Interviewer: The target is a DUF7660 domain-containing protein from Bacteroidaceae: MTMDCISKRIEEISSKKAFLAFLDELNSSFLKNSEEWENRTIDEFLNAMQSWIEDYSSSEFNDIDWGKVDYSLLARILYMGKIYE

The starting binder is a nanobody: QVQLQESGGGLVQPGGSLRLSCAASGTSLSDLALGWYRQAPGKERELVASIGMFGKTKYAESVEGRFTISRDNVKNTLYLQMNSLKPEDTAMYYCRDLFRNSWGQGTQVTVSS

A model of the two together, with the target as the first chain:
Amino acid sequence: MTMDCISKRIEEISSKKAFLAFLDELNSSFLKNSEEWENRTIDEFLNAMQSWIEDYSSSEFNDIDWGKVDYSLLARILYMGKIYE
Amino acid sequence: QVQLQESGGGLVQPGGSLRLSCAASGTSLSDLALGWYRQAPGKERELVASIGMFGKTKYAESVEGRFTISRDNVKNTLYLQMNSLKPEDTAMYYCRDLFRNSWGQGTQVTVSS
Repeated sequence: MTMDCISKRIEEISSKKAFLAFLDELNSSFLKNSEEWENRTIDEFLNAMQSWIEDYSSSEFNDIDWGKVDYSLLARILYMGKIYE
Repeated sequence: QVQLQESGGGLVQPGGSLRLSCAASGTSLSDLALGWYRQAPGKERELVASIGMFGKTKYAESVEGRFTISRDNVKNTLYLQMNSLKPEDTAMYYCRDLFRNSWGQGTQVTVSS
């Protein structure tokens, strides 16, 4: 299984340019390896984003200020759309 | 899927140190929200330390300043460095993945003179 390096650099995404590169990588991941995605339809993807936000923000592990959305948080939400069960 | 295995426990004198390890398989640690819990005999499991997906750490008041949680994404391992150990730290220690509610088998820490 190829290691997915995109998630390892999510915390470093702090510019529009870096975020657009992330989106390109995420889209390429689907085009090349959609079978590795937990959520492969638009409705599954959106539901996973929502579920992760609800679960993480209400957890004792939450380390995110949900009053402020930046590029790295947006990237994390999108990535969880791919992988969250 | 995700499997967690604790190690590094043992018998130590008060004031001593131990470093616990939690090896993860089946996924990258960067995709998990992780914590260490402990359970003393006759008590409920309690959160000792956690590290969020953005790397922010939190500690129980009873261990603040003495314990340090960290992760090594290269080794795919979560650590708990325990210093200045006290008899009340005696417990079975578990690592946990928040989202899959996965628990390891635990590693025993015993602090006694």

Where do they meet?

Designer: On a largely helical surface and an adjoining loop. Numbering runs sequentially along each chain, without an antibody scheme. CDR1 meets target S7 and R76, CDR2 reaches target Y56 and D63, and CDR3 touches target Y84 and E85. Several binder residues surround target F61. All structures and binding outcomes here are computed, not measured.

Interviewer: Which way do binder changes G35->D and F54->N together shift affinity?

Designer: Downward, by prediction. Binder G35 originally grazes target F61, while binder F54 rests against target E11, I64, S72 and R76. The variant has no reliable placement. A charge beside an aromatic ring or the loss of a hydrophobic side chain could be responsible.

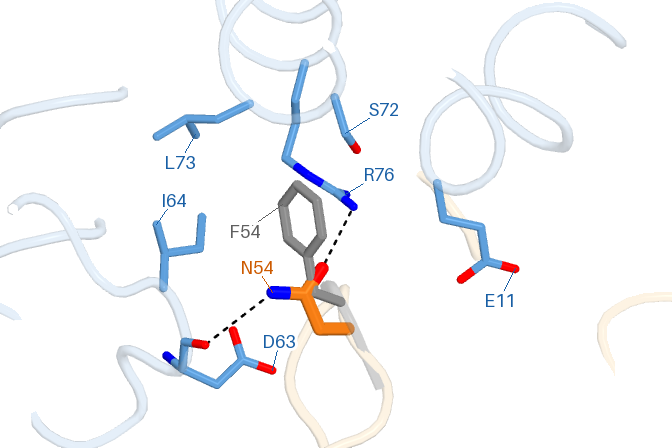
F54->N, with the old side chain gray, the new one orange, and target residues including E11, I64 and R76 blue. Throughout, dashed lines are the polar contacts of just the one model drawn; the discussion ignores those that don't recur across predictions.

Interviewer: Does G35->F outperform the incumbent, our best design so far?

Designer: No, it is predicted to underperform, and its docking is uncertain. Glycine has no side chain, so the spot beside target F61 may lack room for a ring.

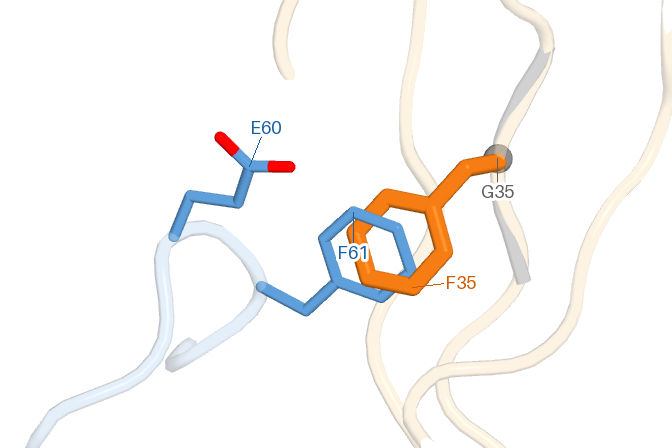
G35->F laid onto the earlier pose, beside target E60 and F61.

Interviewer: Would L34->K bind more weakly or more strongly?

Designer: Probably neither; the predictions are roughly equal. Both residues only brush target F61, so the new charge seems to matter little to the interface, although some CDR3 contacts shift. Leucine stays.

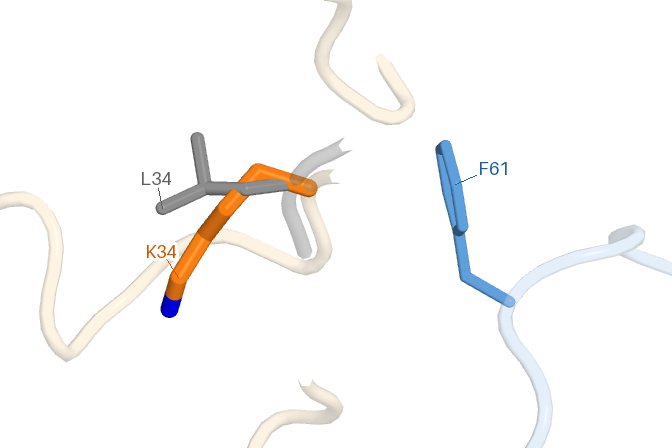
L34->K near target F61.

Interviewer: What is the expected outcome of S50->E?

Designer: Probably diminished binding. The small CDR2 serine lies against target F61, and with glutamate no dependable complex emerges. A longer, charged side chain plausibly suits that nonpolar ring poorly, especially with acidic target E60 nearby.

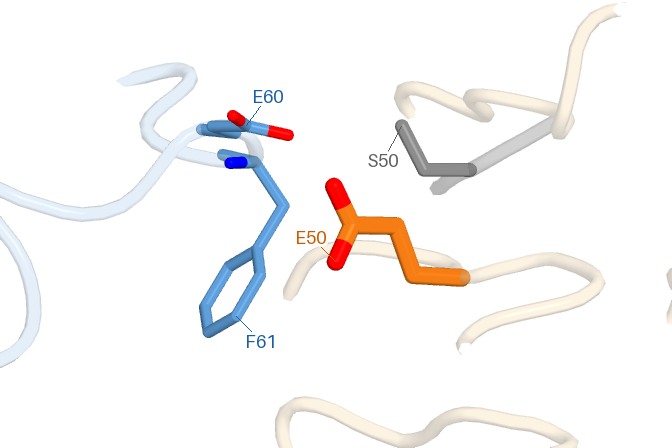
S50->E with target E60 and F61.

Interviewer: Does G52->Q reduce binding?

Designer: Yes, it reduces predicted binding. This CDR2 glycine skims target Y56, F61 and D63. The variant's position is unresolved, but glutamine may keep the loop from approaching closely.

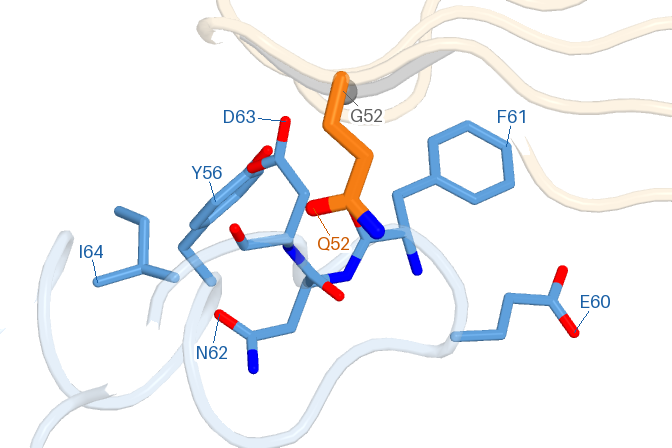
G52->Q laid onto the earlier pose, among target Y56, F61 and D63.

Interviewer: I'm worried R96->I might wreck binding. Should I be?

Designer: No, it seems to leave predicted binding alone. The CDR3 arginine forms a salt bridge with target E60, whereas isoleucine finds no lasting partner. That bridge appears dispensable, but the starting design remains the incumbent.

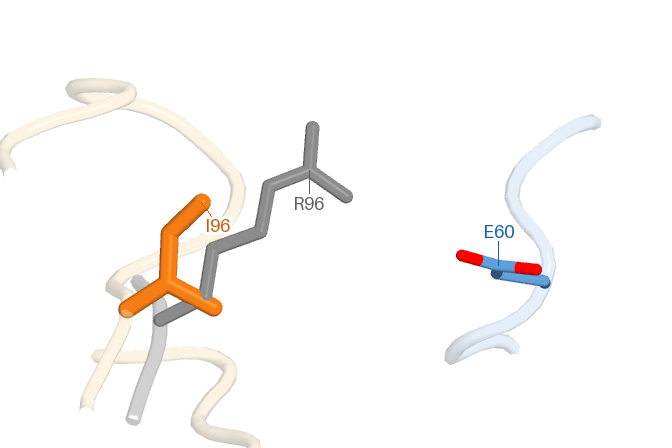
R96->I near target E60.

Interviewer: Predict the direction in which R96->K shifts affinity.

Designer: Upward; affinity likely rises, and this becomes the incumbent. Lysine also gives up the bridge to target E60 and makes no steady contact. Elsewhere, binder D31 gains target Y79 and binder F99 gains target S59, while binder A33 and Y37 lose packing. These contacts don't clearly explain the improvement.

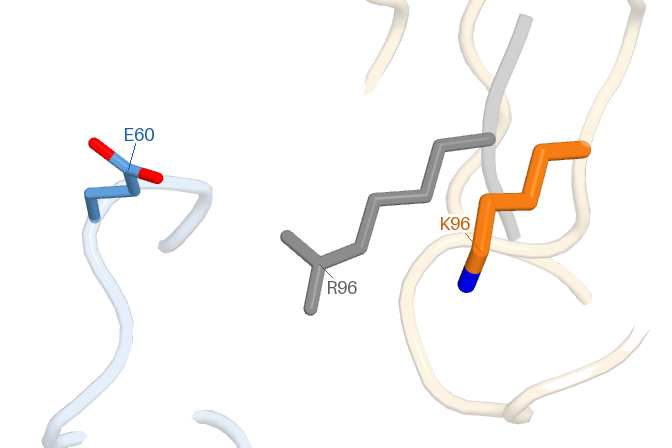
R96->K near target E60.

Interviewer: Does F99->L outperform the new incumbent?

Designer: No, they are predicted to perform alike. In CDR3, leucine keeps phenylalanine's contacts with target D55 and Y56 and trades target S59 for F61. Binder L47 and S50 lose that same ring, and binder R100 loses its bridge to target E85, so gains and losses may cancel.

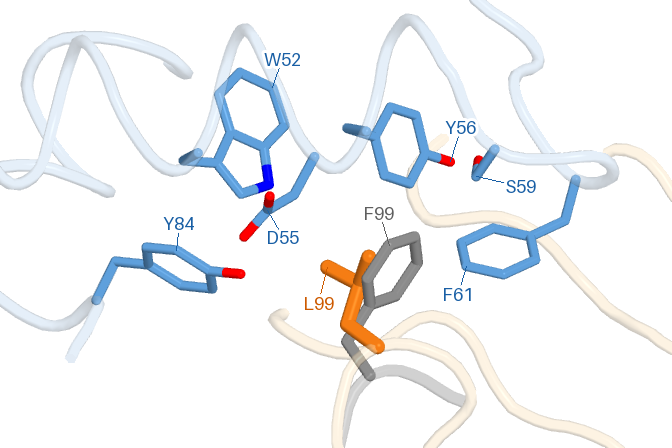
F99->L among target D55, Y56, S59 and F61.

Interviewer: Would F99->M be weaker or stronger?

Designer: Roughly equal, as modelled. Methionine also leaves target S59, touching target D55, Y56, F61 and Y84. This patch seems to accept several hydrophobic shapes without requiring a ring. Binder F99 stays.

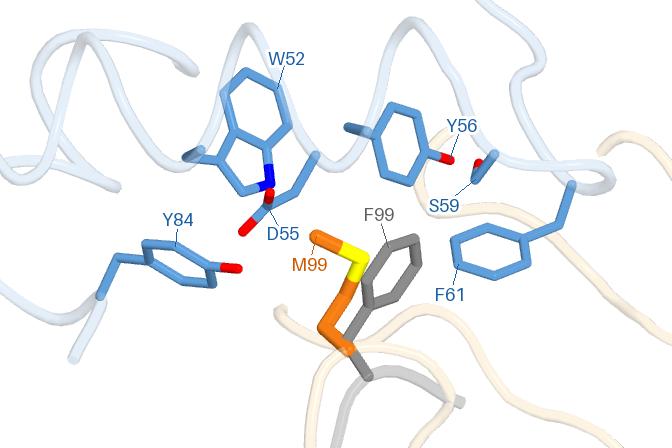
F99->M among target D55, Y56, F61 and Y84.

Interviewer: What do you expect from F54->L?

Designer: Improved predicted binding, so it carries forward. Leucine drops the ring's contacts with target E11 and R76, but keeps the backbone hydrogen bond to target D63 and nestles against D63 and I64. Binder K58 gains a salt bridge to target E60, though CDR1 loses some contacts. A smaller hydrophobic residue may seat CDR2 better on the target loop.

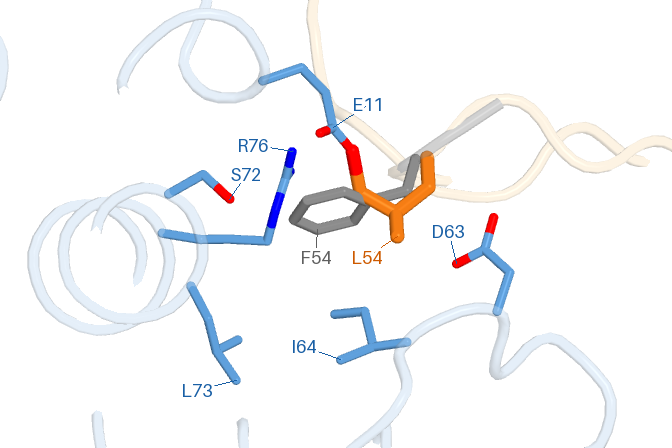
F54->L with target E11, D63, I64 and R76.

Interviewer: Does D31->F reduce binding?

Designer: No, predicted binding holds. This CDR1 position exchanges a salt bridge with target R76 for packing against target S7, I10, R76 and Y79. The added nonpolar contact may just offset the lost charge pair. The incumbent stands.

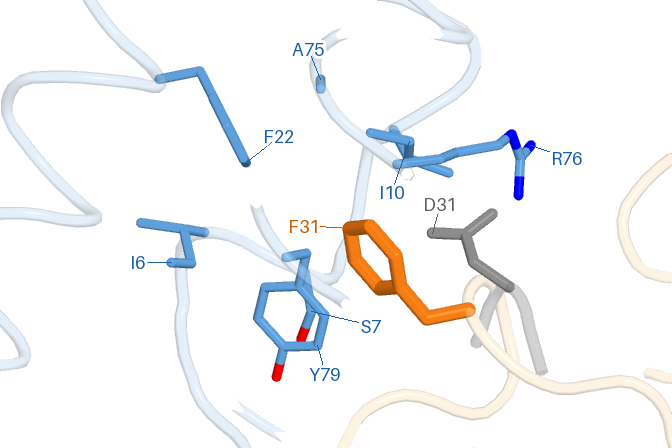
D31->F among target S7, I10, R76 and Y79.

Interviewer: Should I worry about combining D31->F with G52->A?

Designer: No, computed binding looks unchanged, and neither is adopted. Phenylalanine again forfeits the bridge, here touching target I10 and Y79. Alanine leans on target D63, which glycine only skims. Since D31->F alone is also neutral, a methyl group seems tolerable at binder position 52.

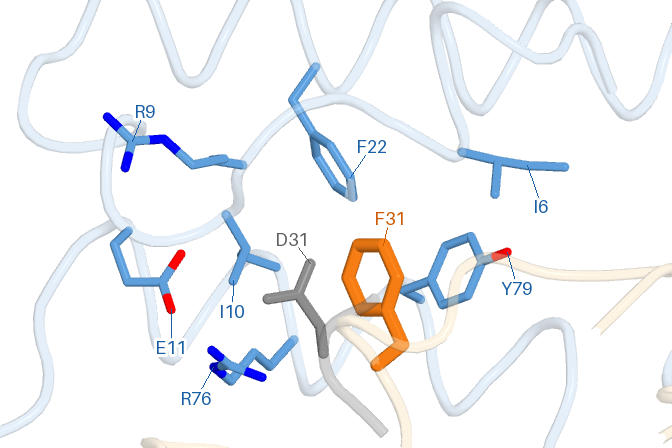
D31->F with target I10, R76 and Y79.

Interviewer: Which way does affinity move with S50->Y plus G52->Q?

Designer: Sharply downward, by prediction, with no trustworthy bound arrangement. The original serine and glycine both sit by target F61, so enlarging them may crowd it. G52->Q is already unfavorable in the starting design, but tyrosine's share isn't isolated.

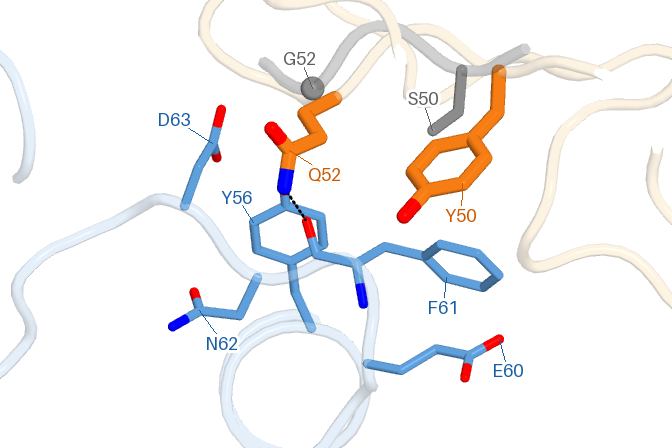
S50->Y and G52->Q around target Y56, F61 and D63.

Interviewer: Does G52->L with L54->R beat the incumbent?

Designer: No, it is predicted to underperform badly and cannot be placed with confidence. Leucine adds bulk where glycine lies close to the target loop, and arginine puts a charge where binder L54 meets target D63 and hydrophobic I64. Either could be responsible.

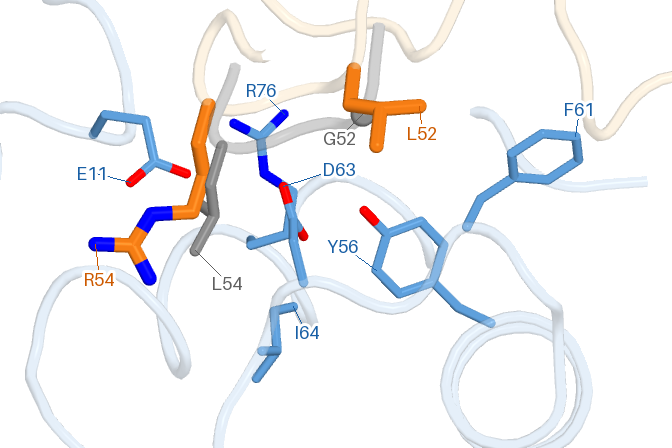
G52->L and L54->R near target F61, D63 and I64.

Interviewer: Would A33->Y bind more weakly or more strongly?

Designer: Much more weakly, the prediction says. This CDR1 alanine makes only glancing contact with target Y56, and the variant has no settled binding mode. Light contact need not mean spare room; tyrosine is probably too large.

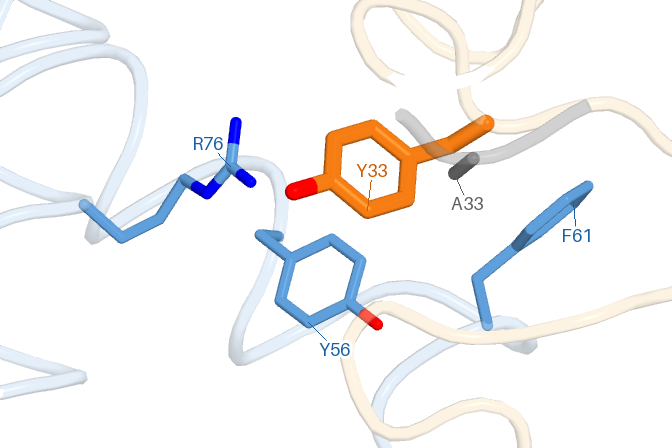
A33->Y beside target Y56, F61 and R76.

Interviewer: What is the expected outcome of D31->Q with L98->V?

Designer: Probably improved binding, and both enter the incumbent. Glutamine replaces the salt bridge to target R76 with a hydrogen bond, adds another to the backbone of target S7, and lies against target S7, I10 and Y79. Binder T27 and S28 also gain hydrogen bonds. In CDR3, valine touches target F61 as leucine does. The new contacts center on CDR1, but this pair alone can't assign credit.

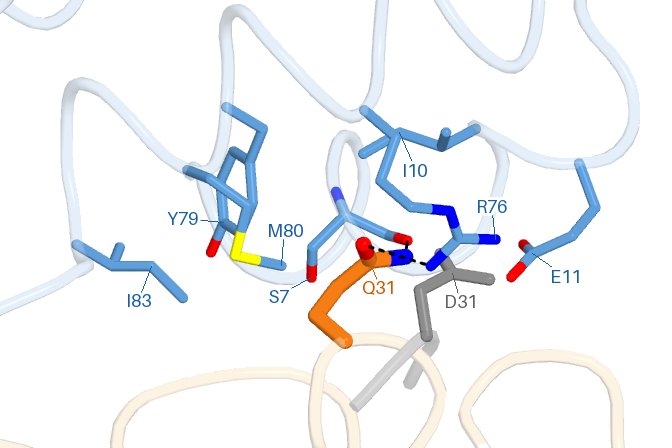
D31->Q among target S7, I10, R76 and Y79.

Interviewer: Does S28->D with L54->I reduce binding?

Designer: Yes, predicted binding falls steeply. Aspartate still hydrogen-bonds to target S7 and adds a salt bridge to target K8, while isoleucine keeps leucine's contacts with target D63 and I64. However, binder T27 loses its hydrogen bond to target Y79, and binder S30 and M53 lose contacts with target R76. Either change may displace its neighbors despite looking favorable locally.

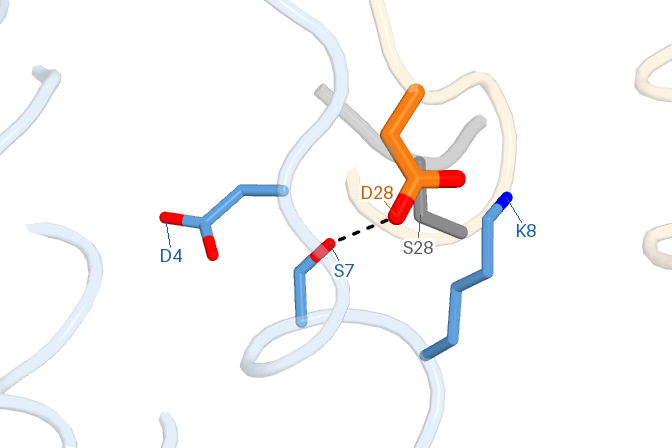
S28->D near target D4, S7 and K8.

Interviewer: I'm worried Q31->F might hurt binding. Should I be?

Designer: Yes, binding is predicted to worsen, so glutamine stays. Phenylalanine covers the same patch and reaches target M80, but cannot make glutamine's hydrogen bonds to target S7 and R76. This single change suggests that combining polar bonds with packing serves better here than packing alone.

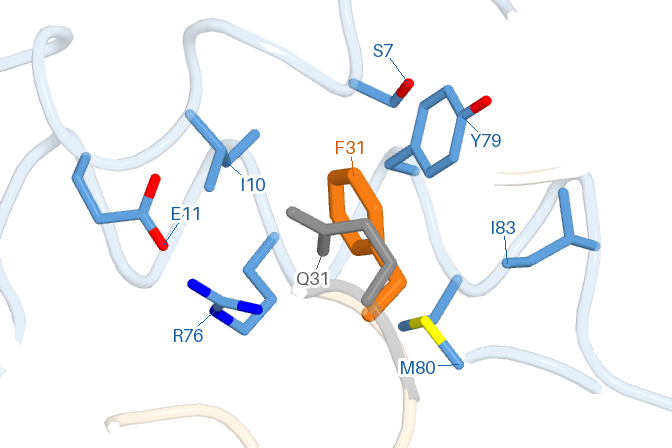
Q31->F among target S7, R76, Y79 and M80.

Interviewer: Which design comes out best overall?

Designer: The one carrying D31->Q, F54->L, R96->K and L98->V: QVQLQESGGGLVQPGGSLRLSCAASGTSLSQLALGWYRQAPGKERELVASIGMLGKTKYAESVEGRFTISRDNVKNTLYLQMNSLKPEDTAMYYCKDVFRNSWGQGTQVTVSS

It is predicted to bind far better than the start, with moderate confidence in the modelled interface.

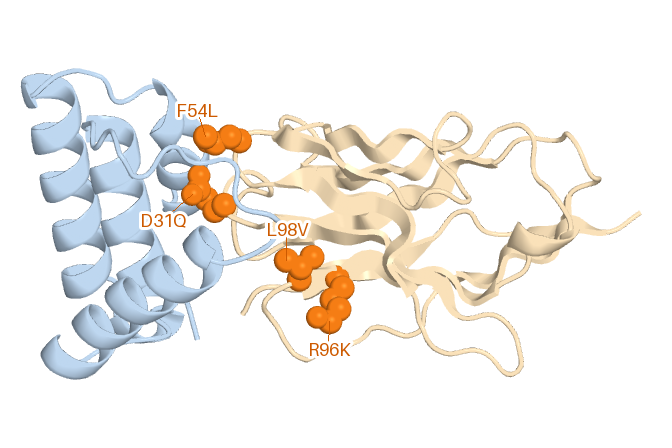
The whole final complex, target pale blue and binder pale orange, with side chains that differ from the start as orange spheres.

Interviewer: So what does this target want from a binder?

Designer: The predictions favor glutamine at binder position 31, hydrogen-bonding to target S7 and R76, with support from binder T27, S28 and S30. In CDR2 they favor leucine at 54, beside backbone hydrogen bonds to target D63. Binder M53, never varied, sits among target W52, Y56, R76 and M80.

Around target F61 they favor uncharged packing from binder L47, S50, V98 and a hydrophobic residue at 99, where phenylalanine, leucine and methionine fare alike. Binder K58 and R100 pair with target E60 and E85, and lysine is preferred at binder 96 for unclear reasons.

They also favor keeping binder positions 33, 35, 50 and 52 small, avoiding bulk or charge there, and avoiding the combination of S28->D and L54->I.